Client: How can a binder cover exposed hydrophobic side chains while also accommodating the charged groups and backbone around them? That is the problem at this site on bacterial ribosome-binding factor A.

The target sequence is: MANTLRVEKITAEILRALSEILRTEVHDLRVAEHFGSITRVDLTRDLRHATVYISVFGDQESQKAFMDGLASARGFIRSELGRRVRLRHIPDLHFKLDLSLEKGAQVISLIENLRSQGQL

The starting minibinder, 80 residues long, is: QDELEIELAIRMYKIMQRMKKLYREEAKGKGDKKSFPKALKKLKKELRALRNDLQKLGDEKKREDFTFFYKFLMNPLALQ

Here is the predicted structure of the unmutated complex.
């Protein structure tokens, strides 16, 4: 089991690497054409499992598309992570939608209202 | 101020749709490989020009929400 400081350091390295991989290496249209952000990474103390929380800008359809694309690319993303971070074991990746953030809610609601009125 | 908010939402949404189209075409590998960075840079310049109008929104919560949207469009997958 890694101590708390080591887990935090590795977690930060994983977050940075995953953000770059998703931006530059994942070409699935569901990911590439949508706007998402990694909000948090939780790494287990045995370093075997990483839960990656994702915030996606847009409606539920956009959120589902992005998450489906991540799930489809999970093996590729894990392989790329292993090339960028020096770890004895590359953690299994678990992508979860982060619904706890309310940032942007008023803009999303306004856009949806404008679309329903035919103004977009 | 409601008119500014609506105008900003429409303009940012249209930029977002143009970015989505651009990312979609790049992901398919179609087109000139040098045109993508140039086209994206132009869209980001258009988005950046909206910053002054974002700051003119009178409601703090609205400024925060529009700024969040702005940051998503400028650097997707890099917001923290």

Consultant: Burying nonpolar surface is generally favorable, but polar groups that lose water need new partners. All structures and binding outcomes here are computed, not measured. Each candidate carries replacements in the best binder so far, called the reference.

Client: True or false: with K to M at position 20 and F to H at position 36, the binder no longer binds as well as the starting reference.

Consultant: True, it is predicted to bind less well. Binder K20, in helix 1, rests against target F35, while binder F36, in helix 2, has no consistent contact. The candidate has no reliable modelled placement, so the cause stays open.

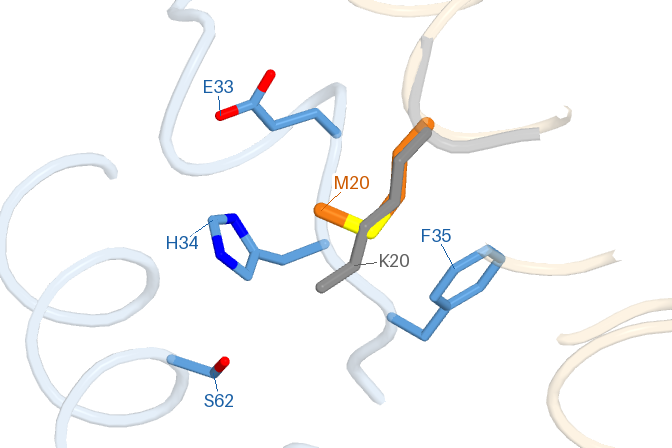
K to M at position 20, overlaid on the earlier pose near target E33, H34 and F35, with the old side chain gray, the new orange and target residues blue. Each close-up shows one of several predicted models, with close polar atoms joined by dashes; only those that persist from model to model count as bonds in the text.

Client: Do E to F at position 26 and P to A at position 76 compromise recognition of the target?

Consultant: No, predicted recognition improves, and this becomes the reference. In helix 1, binder F26 reaches target T24, where glutamate has no steady partner. Binder A76 keeps proline's contact with target F35. The added surface may help, as may a more regular helix 3 without proline, but neither is isolated.

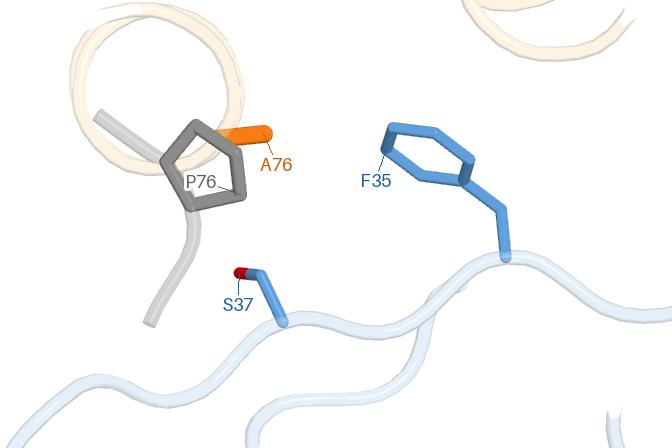
P to A at position 76 beside target F35 and S37, with the old binder overlaid on the new pose.

Client: How should a candidate with Y to N at position 23 and Q to M at position 80 rank against the reference?

Consultant: Level with it in predicted binding, so the reference stays. Binder position 23 meets target R23 with either side chain. At the binder's tip, M80 trades glutamine's packing against that arginine for a hydrogen bond from its own backbone, which needs no particular side chain.

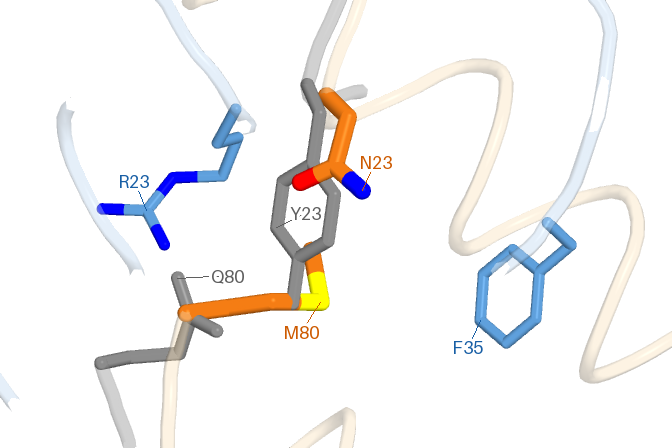
Y to N at position 23 and Q to M at position 80, with target R23 and F35.

Client: True or false: with F to H at position 36 and F to V at position 68, binding falls short of the reference.

Consultant: False; predicted binding is better, and both carry forward. In helix 3, binder F68 touches target K103, whereas V68 fits against L101, K103 and G104. Binder K62 gains a hydrogen bond to target Q106, and binder H36 grazes target R23. The smaller valine may let the helix settle closer, though the credit belongs to the pair.

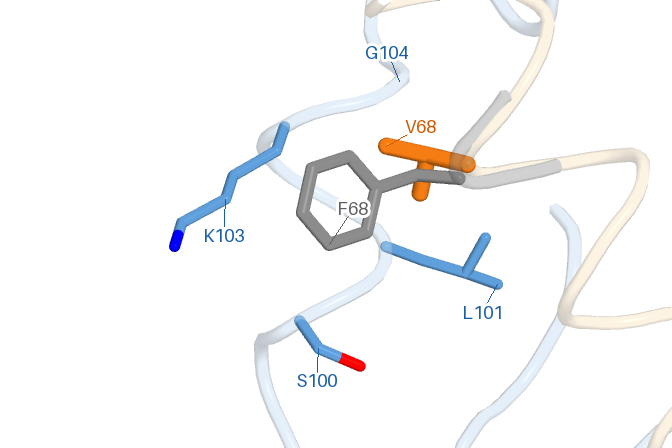
F to V at position 68, with target L101, K103 and G104.

Client: Do Y to N at position 23 and A to R at position 27 compromise recognition?

Consultant: No, predicted recognition is about the same, and neither is kept. Binder R27 retains alanine's contact with target T24, reaches target H27 and A32, and hydrogen-bonds to the target's R23 backbone. However, binder N23 loses target F35 and binder K62 loses target Q106, so gains and losses may cancel.

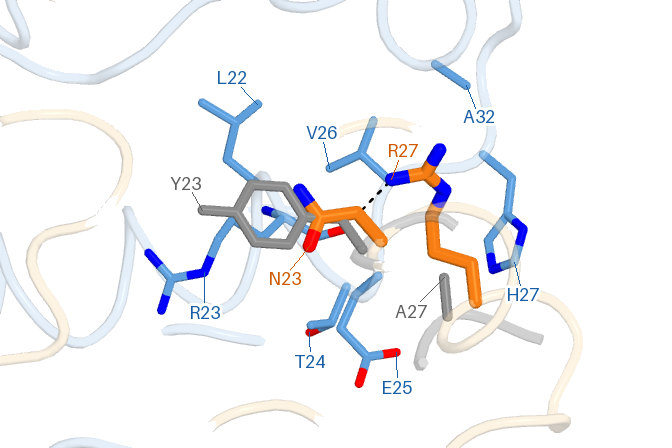
A to R at position 27 and Y to N at position 23, with target R23, T24, H27 and A32.

Client: Where does a candidate with Y to N at position 23 and F to H at position 69 rank?

Consultant: Below the reference in predicted binding. Binder F69 sits against target F57, V107 and I111; histidine keeps the first two but exchanges I111 for G104 and I108. Binder N23 again loses target F35. Since that asparagine also appears in level candidates, the likelier problem is a polar ring in a hydrophobic patch.

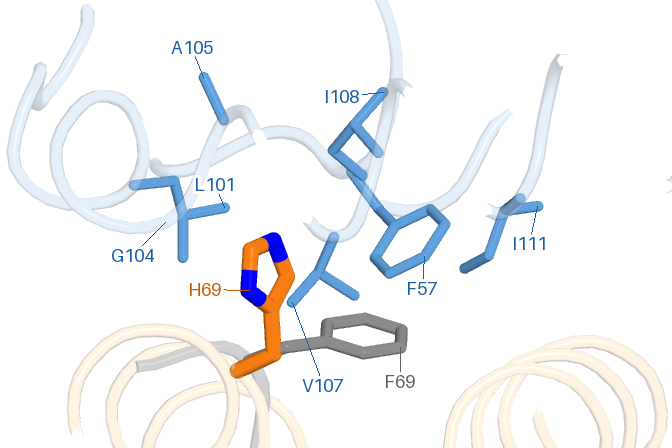
F to H at position 69, with target F57, G104, V107, I108 and I111.

Client: True or false: M to I at position 16 with A to N at position 27 weakens binding.

Consultant: True, predicted binding is far weaker. Binder I16 still touches target F35 and F57, and binder N27 adds a hydrogen bond to the target's R23 backbone. Further along helix 1, binder I6, A9 and I10 lose target L110, I111 and L114, respectively. Branched isoleucine or helix-disfavoring asparagine may shift that helix.

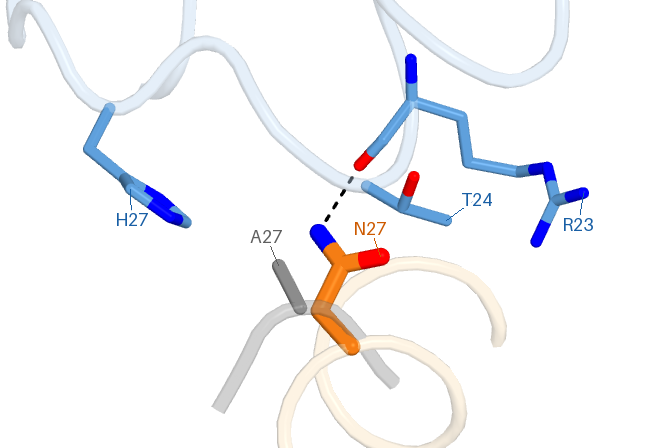
A to N at position 27, with target R23, T24 and H27.

Client: Do D to L at position 65 and F to L at position 72 compromise recognition?

Consultant: Yes, severely in the predictions, which give no dependable bound arrangement. Binder D65 hydrogen-bonds to the target backbone at A105, Q106 and V107, which a leucine side chain cannot do. Binder F72 covers target F35, S55, F57 and L101, a surface leucine may underfill. Either loss could matter.

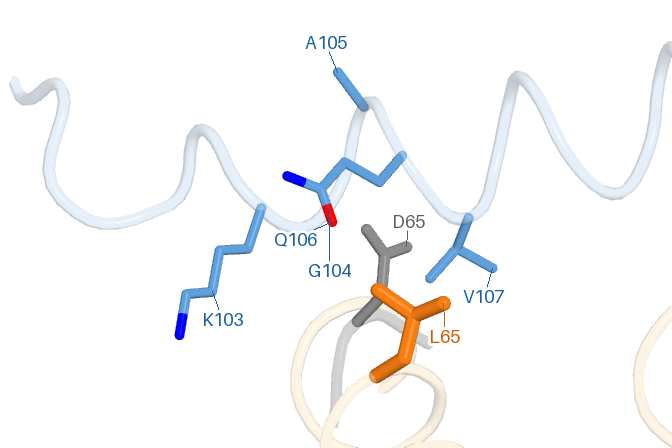
D to L at position 65, with target G104, A105, Q106 and V107.

Client: How does A to M at position 78 with Q to H at position 80 rank?

Consultant: Level in predicted binding, so the reference stands. Binder position 78 has no lasting contact either way. Binder H80 reproduces glutamine's hydrogen bond and packing with target R23, suggesting that either polar side chain serves.

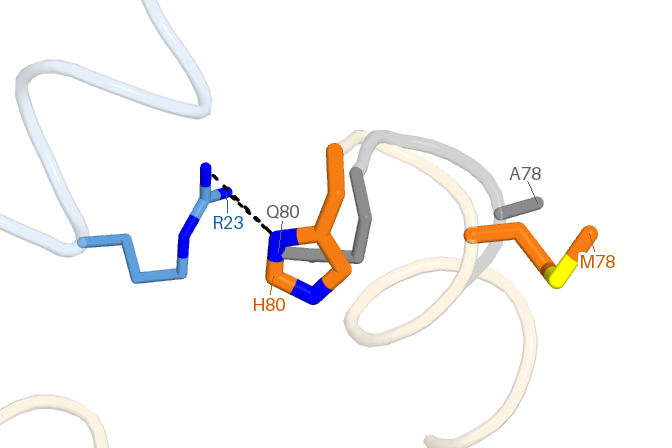
Q to H at position 80 and A to M at position 78, with target R23.

Client: True or false: with F to Y at position 66 and N to Y at position 75, the binder no longer matches the reference.

Consultant: True, it is expected to bind less well. Either ring at binder position 66 touches target V107. Binder N75 hydrogen-bonds to target S37 and the I38 backbone, whereas Y75 only leans on target I38 and T39. Losing those bonds is a plausible cost, although the new hydroxyl at position 66 could contribute.

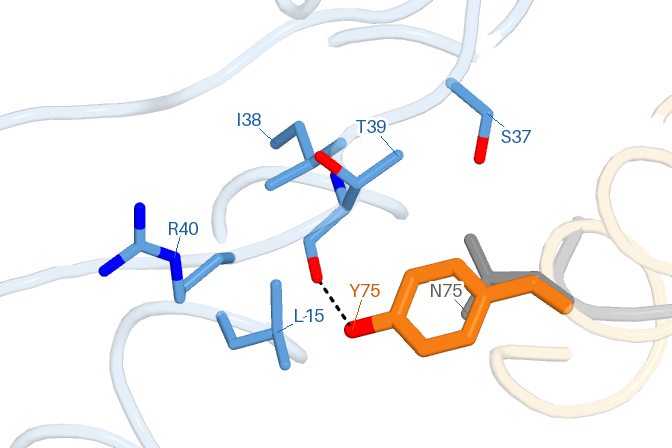
N to Y at position 75, with target S37, I38 and T39.

Client: Is recognition compromised by F to T at position 69 and N to E at position 75?

Consultant: Yes, predicted recognition is far worse, with no trustworthy complex to inspect. Threonine probably cannot fill the hydrophobic space that binder F69 occupies. Glutamate is longer than binder N75 and lacks its amide donor, so it may fit poorly against target S37 and I38.

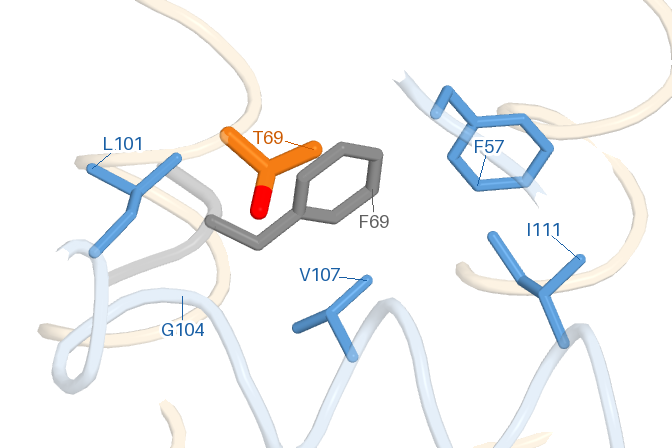
F to T at position 69, with target F57, V107 and I111.

Client: Where should L to Y at position 73 with Q to D at position 80 be placed?

Consultant: Far below the reference in predicted binding. Binder L73 only brushes target F35, and binder Q80 hydrogen-bonds to target R23. The candidate's docking is uncertain, and those modest contacts do not explain so large a drop. Crowding by tyrosine is one guess.

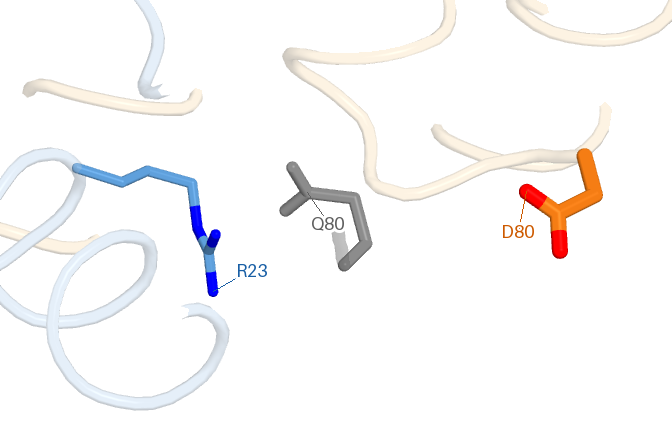
Q to D at position 80 near target R23, with the candidate overlaid on the earlier pose.

Client: True or false: Y to F at position 23 with D to S at position 65 binds less well than the reference.

Consultant: True, according to the prediction. Binder F23 keeps tyrosine's contacts with target R23 and F35. Binder S65 still hydrogen-bonds to the target backbone, now at G104, Q106 and V107, while binder K62 loses its bond to target Q106. Aspartate's charge may suit these backbone amides near a helix start better than a neutral hydroxyl does.

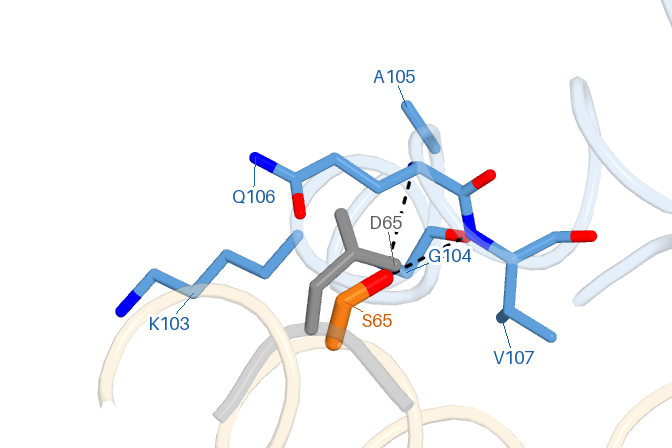
D to S at position 65, with target G104, A105, Q106 and V107.

Client: Do I to V at position 6 and A to H at position 27 compromise recognition?

Consultant: No, modelled recognition is essentially unaffected, and the reference stays. Binder V6 keeps target L110 and adds L114, so a smaller hydrophobic residue seems adequate. The binder's new histidine only skims target T24, E25 and H27, whereas alanine sits against T24.

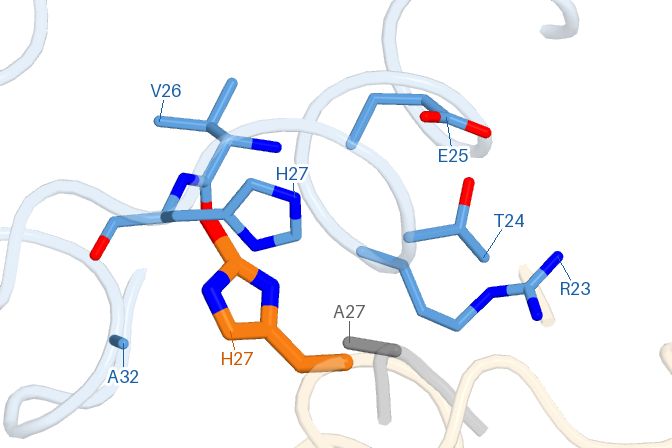
A to H at position 27, with target T24, E25 and H27.

Client: How should F to Y at position 69 with F to D at position 72 rank?

Consultant: Far below the reference in predicted binding, with no convincing placement. Both binder phenylalanines lie against target F57 and its hydrophobic neighbors. Burying a hydroxyl and a carboxylate there is probably costly, though their shares cannot be separated.

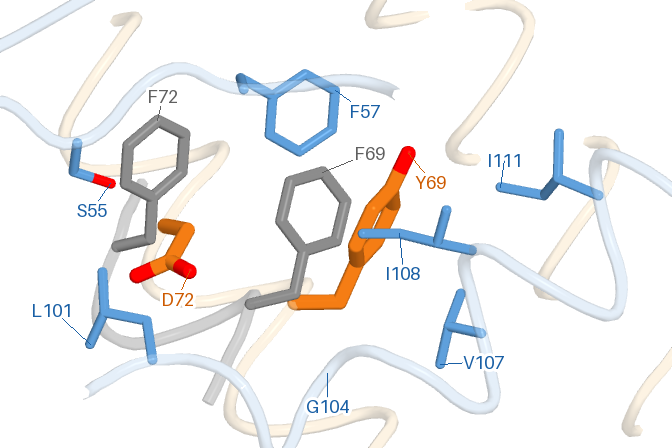
F to Y at position 69 and F to D at position 72, with target F57, L101, V107 and I111.

Client: True or false: with Y to E at position 23 and K to T at position 62, the binder no longer binds as well as the reference.

Consultant: False; it is predicted to bind better, and both are kept. Binder E23 gives up target F35 but stays against target R23, where opposite charges may attract. That arginine gains a hydrogen bond to the binder's L79 backbone and loses one to binder Q80. Binder T62 scarcely reaches target Q106, losing lysine's hydrogen bond, so contacts only partly explain the gain.

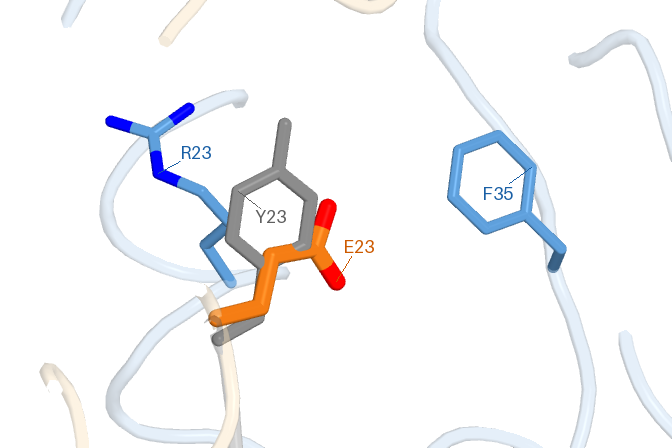
Y to E at position 23, with target R23 and F35.

Client: Which design is best overall?

Consultant: This last candidate, predicted to bind far better than the start, with a confidently modelled interface. It carries E23, F26, H36, T62, V68 and A76.

Its sequence is: QDELEIELAIRMYKIMQRMKKLEREFAKGKGDKKSHPKALKKLKKELRALRNDLQKLGDEKTREDFTVFYKFLMNALALQ

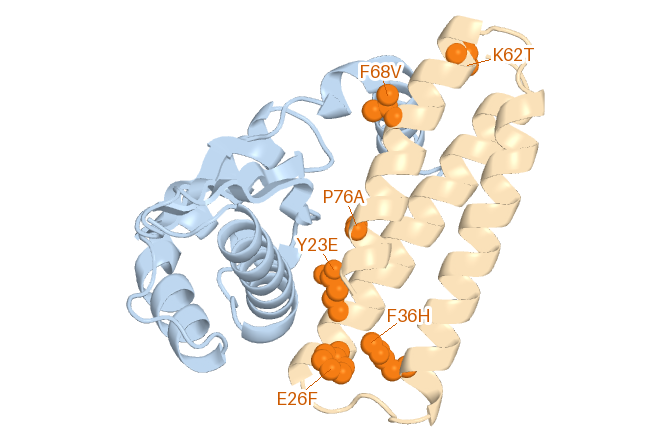
The final complex, with the target pale blue, the binder pale orange and side chains differing from the start as orange spheres.

Client: What does this target want from a binder?

Consultant: The predictions favor a hydrophobic center, with binder F69, F72 and M16 covering the patch formed by target F35, F57, L101, V107 and I111. Binder I6, A9, I10 and Y13 extend that cover along the target's last helix. Short polar side chains flank the center: binder D65 for the target backbone at A105 to V107, and binder N75 for the target strand at S37 and I38.

They also favor compact V68 and A76, aromatic F26 and acidic E23 on the binder, although each arrives with a second replacement. Binder positions 6 and 78 appear tolerant, while 27 and 80 give mixed results. The predictions argue against smaller or more polar residues at 69 and 72 and against replacing D65 or N75, and they suggest caution with branching at 16 or extra bulk at 73.